Client: The target is a bacterial antibiotic biosynthesis monooxygenase: MDQHTTYLQQLQHNGGPVVLINQFDVAPEDAERFLDASADDAGFMRQQPGCISTQLHRGTAGSSTFVNVAVWESARGLGDAFRSPEFRTRTAQYPDSTVASPHVFEKVAVPGVCVA
The starting nanobody is: EVQLVESGGGVVQPGGSLRLSCAASGFTFSRFNMYWYRQAAGIERELIAAIDTDGSTKYVDSVKGRFTISRDNSENTMYLQMNSLRAEDTGLYYCARPLIQLADLSDLFGIKVSWGQGTLVTVSS

Structure prediction before any mutation:
């Protein structure tokens, strides 16, 4: 977690594309309920202007830690979706034990390894 | 059912003090960050104070040093001690929790919250 940059500041980023990475820690007994809520949430987000892709990952070895990686054309599109009433309804469906840690990134190129 | 019930508001002279309470039920209080917002007439609610599950706090500059947020997890209650009150502190005060818990307090703006009905604080000379 970056102590100098907040998620709020990142949603004001000009340009794109951006990558939202959101880590979720969930009590083990809530994992199925979390997955149901996240599926409904992903279905909504996939339809929003500027959403390019979204993928939930579950930690291996029986983990109840999850990471969602979503690519957006811009931080603005992400922010608009985040502020929508439909997102509010879906956010309320997550189990109480859910702890989210979102951060917004841009890709960094490493010559000979990966592209931006 | 999430319920947040604010109390302790009233009429007070400038320089006076009030203590607000927020009684919480319908959720695991100790797992959530908690917030105080205030709303003056004709403007949007503003976040003024936050407290995380470990007791770490944040304040906006206009109340820092005068207001103290605290929580008692055994009583499912959050408090706001307001000292050195000023006329500009007049407004409706709401307690709130996030709809989904966040790992820290720095990611507050734009987060959807549940609120109570509010308690009115009037500071008048």

Consultant: Every structure and effect on binding described here comes from computation, not experiment.

Client: Numbering each chain sequentially, is the nanobody's L102F+F109Y variant worth pursuing?

Consultant: Not for binding, which is predicted to stay about the same. In the binder's CDR3, Phe102 rests against target Ala100, which leucine only brushes, while Tyr109 grazes target Leu8 just as phenylalanine does. The added bulk seems to gain little, so the starting design stays.

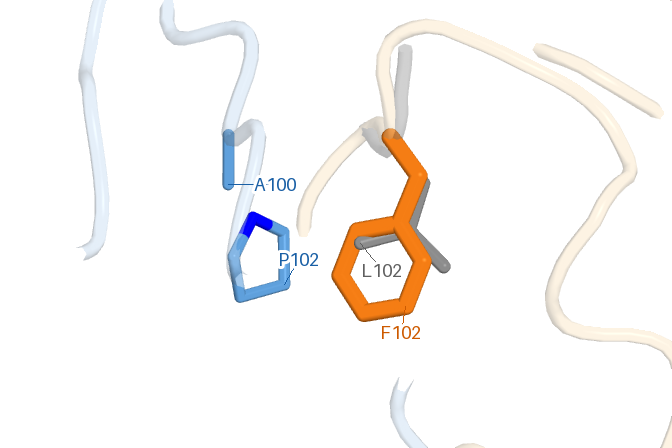
L102F near target Ala100 and Pro102, with the old side chain gray, the new one orange and target residues blue. The close-ups each come from a single predicted structure, whose polar contacts are dashed; only those that persist from model to model count as bonds in the text.

Client: Characterise the binding outcome of D107P.

Consultant: Essentially unchanged binding is expected, and the mutation is not kept. Binder Asp107 lies against target Tyr7 and hydrogen-bonds to its backbone. Proline's side chain cannot make that bond and only skims target Thr6 and Tyr7, suggesting that the aspartate's contacts are worth little.

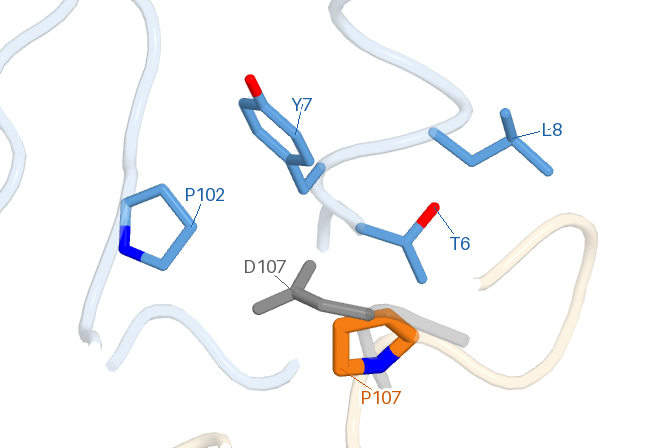
D107P with target Thr6, Tyr7, Leu8 and Pro102.

Client: What's the effect of I111M on binding?

Consultant: Neutral, as modelled. Ile111 in CDR3 has no lasting contact with the target, whereas the longer, flexible methionine reaches target Leu8 and Phe82. That hydrophobic pairing looks reasonable but brings no clear benefit, so isoleucine stays.

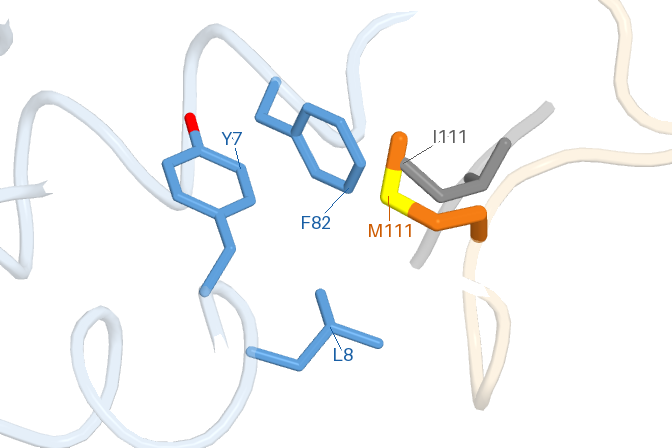
I111M with target Tyr7, Leu8 and Phe82.

Client: True or false: A103P+G110P strengthens binding.

Consultant: False; predicted binding gets weaker. Binder Ala103 makes a backbone-to-backbone hydrogen bond with target Ala100. The variant docks differently, with Pro103 against target Leu11, Phe82 and Arg83, and Pro110 losing glycine's faint contact with Phe82. Proline restricts the backbone and lacks an amide hydrogen, which may upset the original pairing, though either mutation could be responsible.

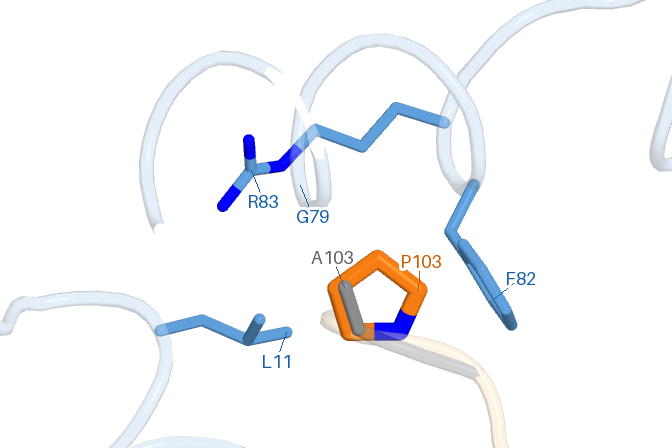
A103P with target Leu11, Gly79, Phe82 and Arg83, the old binder overlaid on the new pose.

Client: In which direction does Q101L push binding?

Consultant: Sharply downward, in the prediction. Binder Gln101 sits against target Val99 and pairs its backbone with target Ala100. With leucine, no reliable bound arrangement emerges. Leucine could in principle make the same backbone bond, so glutamine's polar side chain may matter in a way these contacts don't reveal.

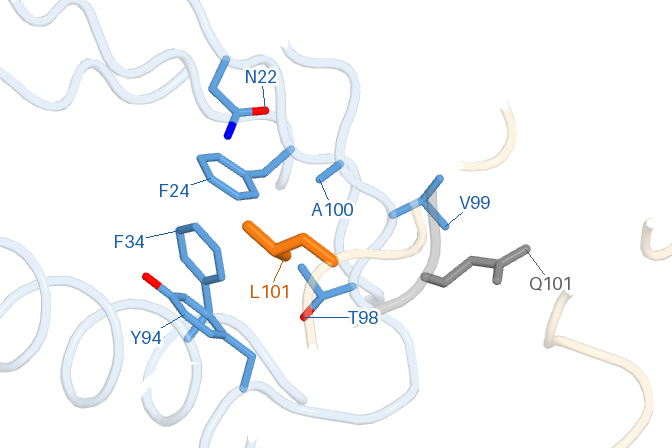
Q101L overlaid on the earlier pose, with target Asn22, Phe24, Phe34, Tyr94, Thr98, Val99 and Ala100.

Client: Is Q101Y+L102I worth pursuing for binding?

Consultant: No, it is predicted to bind far worse. The binder again finds no convincing placement, so nothing can be compared with Gln101's contacts or Leu102's light touch on target Val99, Ala100 and Pro102. Given Q101L, losing glutamine is the likelier cause.

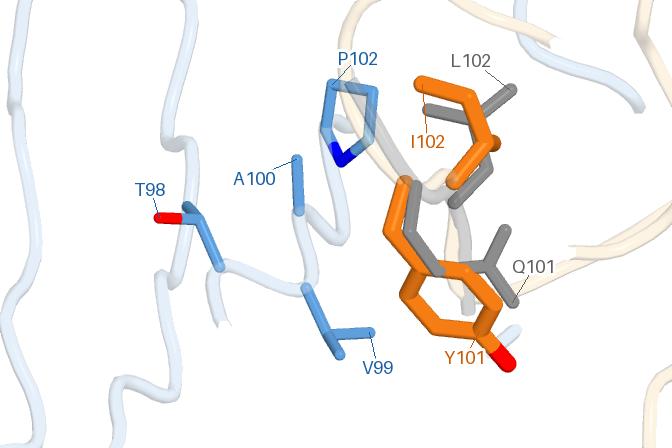
Q101Y+L102I overlaid on the earlier pose, with target Thr98, Val99, Ala100 and Pro102.

Client: How would you characterise the outcome of S106R?

Consultant: Improved predicted binding, making this the best design so far. Ser106 in CDR3 hardly reaches target Thr6. Arginine lies along target Gln3 and Thr6 and hydrogen-bonds to the backbone of Asp2 and Gln3. Its length and hydrogen-bond donors plausibly suit this N-terminal stretch, outweighing a lost contact between binder Ile100 and target Thr91.

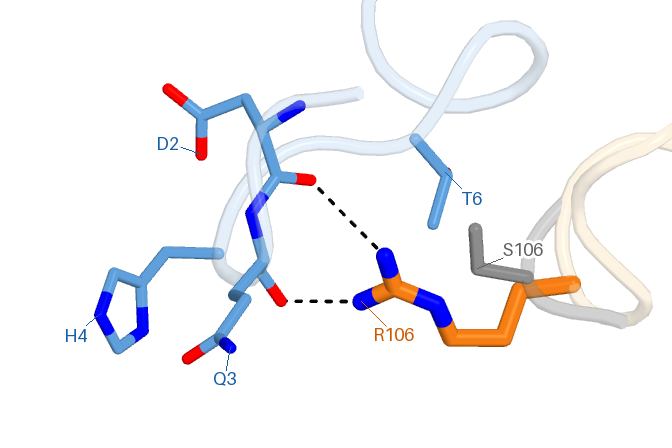
S106R with target Asp2, Gln3, His4 and Thr6.

Client: What does adding L102V+V113F do to binding?

Consultant: Positive, by prediction, and both mutations carry forward. The smaller Val102 loosens contact with target Ala100, while Phe113 makes a backbone hydrogen bond to target Arg88, where Val113 in the Arg106 design has no steady contact. The pose shifts, bringing binder Phe109 against target Tyr7, Leu11 and Leu78, although binder Thr28, Arg31 and Arg106 each lose a contact. The gain may come from that hydrophobic reseating, but neither mutation can be credited alone.

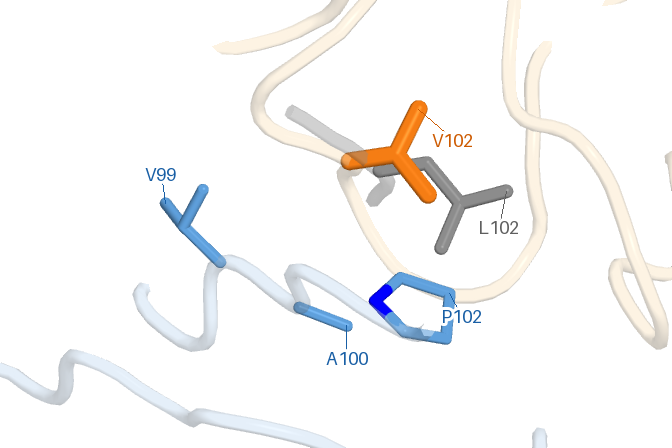
L102V with target Val99, Ala100 and Pro102.

Client: True or false: D107N+F109I strengthens binding.

Consultant: True, computed binding improves greatly, and this becomes the best design so far. Binder Asp107 by now only grazes the target, while Asn107 settles against target Pro102 and hydrogen-bonds to its backbone. An amide can donate to a backbone carbonyl, which a carboxylate cannot. Ile109 keeps phenylalanine's contacts with target Tyr7, Phe82 and Val104, but trades Leu11, Leu20 and Leu78 for Pro102 and His103. Together they appear to fasten CDR3 along the target's strand.

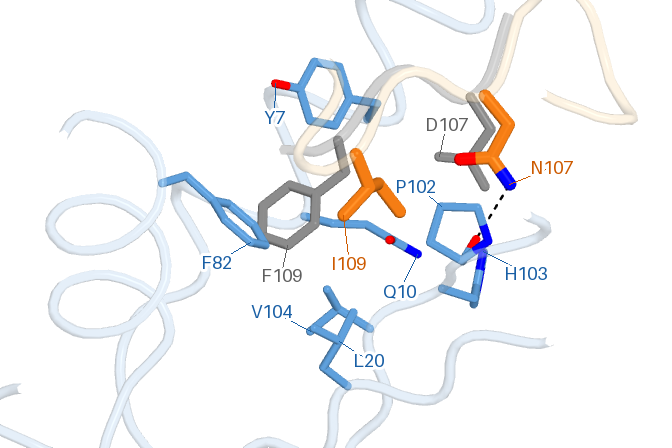
D107N+F109I with target Tyr7, Gln10, Leu20, Phe82, Pro102, His103 and Val104.

Client: Which way does Q101W push binding?

Consultant: Steeply downward, as modelled. In the best design so far, Gln101 still meets target Val99 and Ala100, but with tryptophan the binder cannot be placed with confidence. Even this improved interface seems unable to accommodate a large ring in place of glutamine.

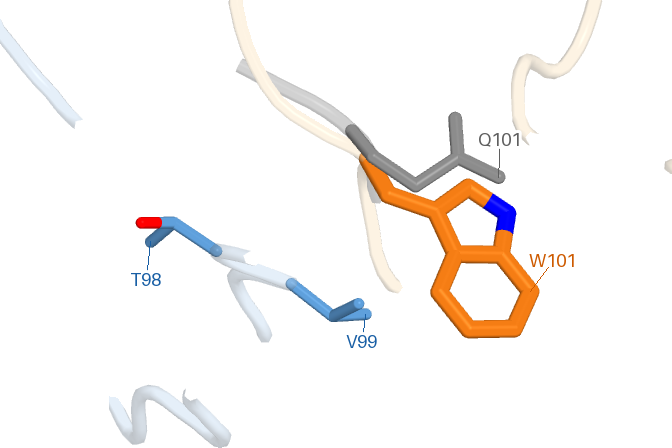
Q101W overlaid on the earlier pose, with target Thr98 and Val99.

Client: Is the F32N variant worth pursuing?

Consultant: No, it is expected to bind far worse. Phe32 in CDR1 leans on Asp96 in a target loop, which the smaller asparagine scarcely reaches. The binder shifts, losing the packing of its Leu99 on target Arg88 and its Ile100 on target Thr98, along with Asn107's hydrogen bond. New salt bridges from binder Arg31 to target Glu29 and Asp30 don't compensate. The ring probably helps position the whole binder.

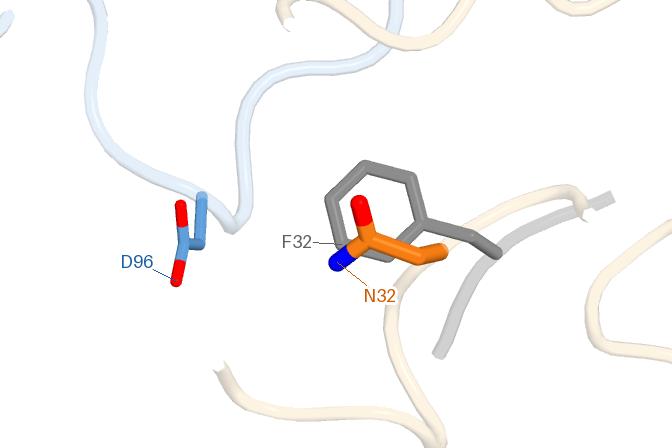
F32N with target Asp96.

Client: Characterise the binding outcome of L99Q+V102I.

Consultant: Severely impaired, according to the prediction. Leu99 in CDR3 nestles against Arg88, Thr91 and Ala92 on a target helix, whereas glutamine only brushes the last two. Binder Ile102 remains peripheral, like valine. The pose moves and binder Asn107 loses target Pro102, though binder Arg97 gains a salt bridge to target Asp96. A polar residue may suit that helix poorly, but L99Q is not tested alone.

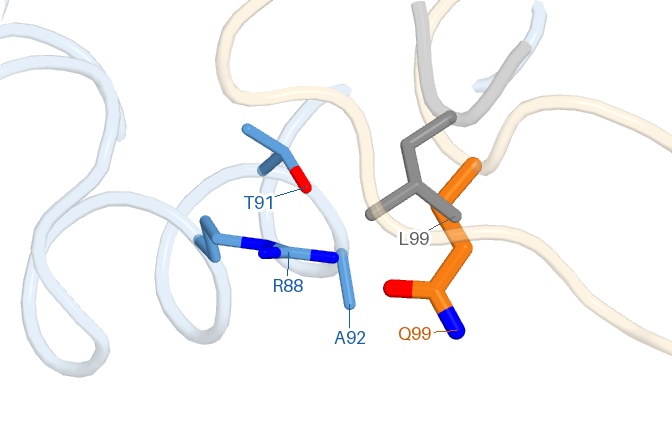
L99Q with target Arg88, Thr91 and Ala92.

Client: What's the effect of R97Y+I100V?

Consultant: Negative, with a large predicted loss. Binder Tyr97 gives up arginine's slight contact with target Asp96, while Val100 retains isoleucine's partners, target Thr91, Tyr94 and Thr98. Yet the binder shifts, pulling its Leu99 off target Arg88 and Thr91 and breaking Asn107's hydrogen bond. The local contacts don't explain that shift or show which mutation drives it.

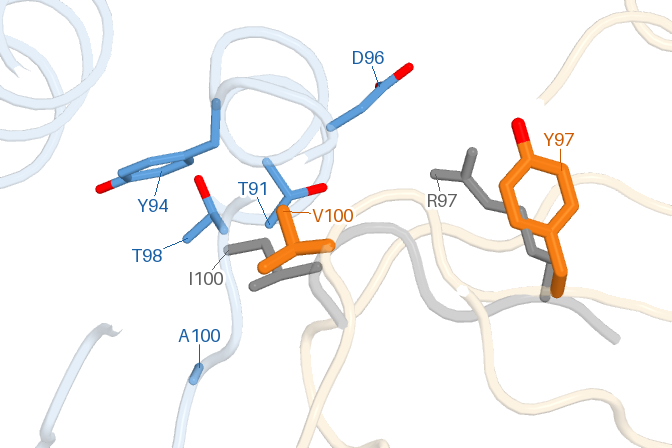
R97Y+I100V with target Thr91, Tyr94, Asp96, Thr98 and Ala100.

Client: True or false: F32Y+G110L strengthens binding.

Consultant: False; modelled binding weakens. Binder Tyr32 gains a hydrogen bond to target Asp96, and Leu110 reaches target Leu11, Leu20, Leu78 and Phe82, where glycine makes little contact. However, binder Ile109 loses target Phe82 and Val104, and binder Leu99 loses target Ala92. Leu110 may compete with its neighbour for the same surface, though the tyrosine could also contribute.

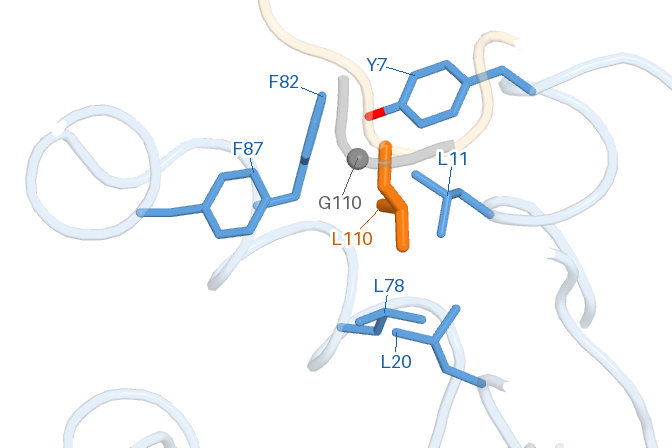
G110L with target Tyr7, Leu11, Leu20, Leu78, Phe82 and Phe87.

Client: In which direction does R31Q+I109F move binding?

Consultant: Far downward, in the prediction. In CDR1, Gln31 only skims target Asp96, much as arginine does. Binder Phe109 keeps target Tyr7 but leaves Phe82, Pro102, His103 and Val104 for Leu8, Leu11 and Gly79. This fits the idea that isoleucine suits the strand better, although a cost from removing Arg31's charge cannot be excluded.

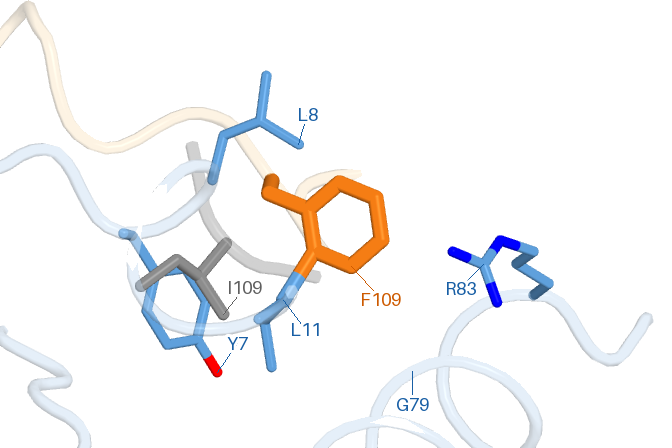
I109F with target Tyr7, Leu8, Leu11, Gly79 and Arg83, the old binder overlaid on the new pose.

Client: Is Q101I+N107M worth pursuing?

Consultant: No, predicted binding is far worse, with no dependable bound structure. The variant replaces both Gln101, beside target Val99, and Asn107, whose hydrogen bond to target Pro102 a methionine side chain cannot reproduce. The other Gln101 variants suggest that losing glutamine could be enough.

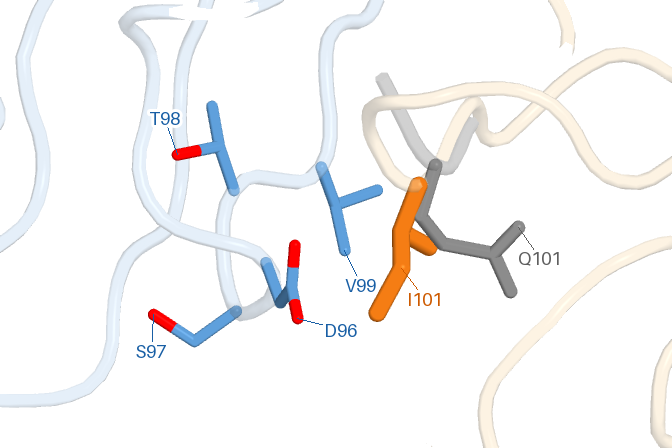
Q101I with target Asp96, Ser97, Thr98 and Val99.

Client: Characterise the outcome of F32W+L105I.

Consultant: Improved binding is predicted, giving a new best design so far. Binder Trp32 rests on target Asp96 as phenylalanine does, and neither residue at binder position 105 holds a target contact. Elsewhere, binder Lys112 gains contact with target Thr91. The broader ring may give firmer support, or Ile105 may shape CDR3; their effects are not separated.

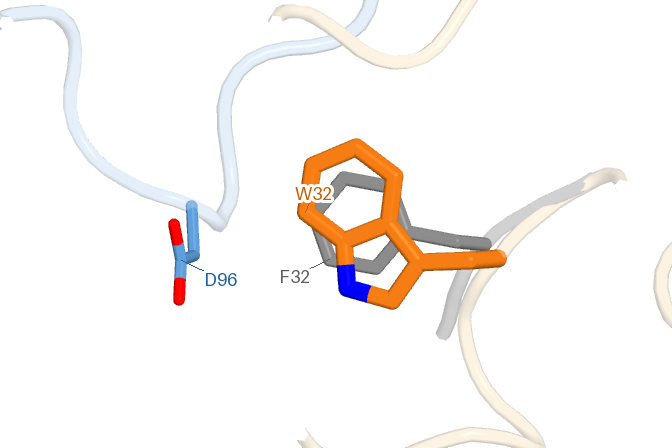
F32W with target Asp96.

Client: And the effect of V102P+K112T?

Consultant: Neutral, as computed, so neither is kept. Binder Pro102 grazes target Val99 and Ala100 just as valine does. Thr112 retains target Phe87 but loses lysine's contacts with Arg88 and Thr91 and its hydrogen bond to Phe82's backbone. Those interactions appear dispensable, unless the proline offsets their loss.

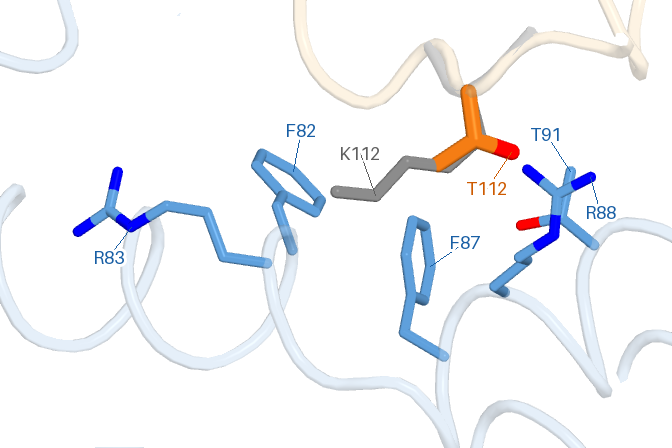
K112T with target Phe82, Arg83, Phe87, Arg88 and Thr91.

Client: Which design is best overall?

Consultant: The one carrying F32W+L102V+L105I+S106R+D107N+F109I+V113F, predicted to bind far better than the start, with a confidently modelled interface: EVQLVESGGGVVQPGGSLRLSCAASGFTFSRWNMYWYRQAAGIERELIAAIDTDGSTKYVDSVKGRFTISRDNSENTMYLQMNSLRAEDTGLYYCARPLIQVADIRNLIGIKFSWGQGTLVTVSS

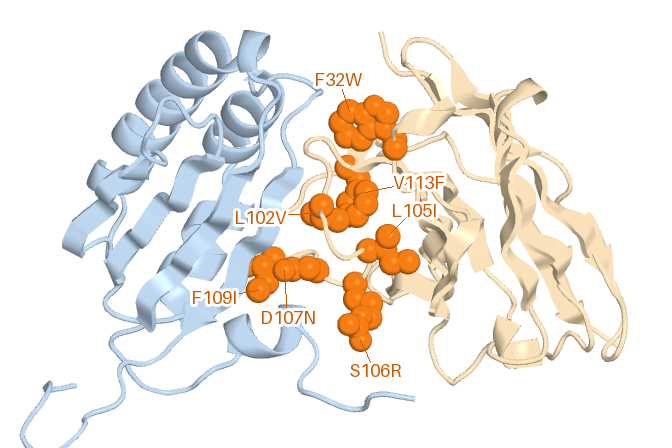
The final complex, with the target pale blue, the binder pale orange and side chains that differ from the start as orange spheres.

Client: What does this target want from a binder?

Consultant: The predictions favor a CDR3 laid along the target strand from Val99 to Val104. Binder Gln101 and Ala103 pair with the backbone of target Ala100, while a hydrogen-bond donor, Asn107, and a branched hydrophobic residue, Ile109, together hold the region around target Pro102. Aliphatic Leu99 and Ile100 on the binder cover the helix and loop around target Thr91. A large aromatic at binder position 32 suits target Asp96, and arginine at 106 suits the target's N-terminal region. Binder position 102 appears more forgiving.

Above all, the predictions argue against replacing Gln101 with a hydrophobic or aromatic residue, or shrinking position 32 to asparagine. Paired mutations also caution against prolines at 103 and 110, bulk at 110, a polar 99, changing 97 and 100 together, and restoring phenylalanine at 109. Extra contacts, even salt bridges, tend not to help predicted binding when they come at the expense of the hold on the strand and helix.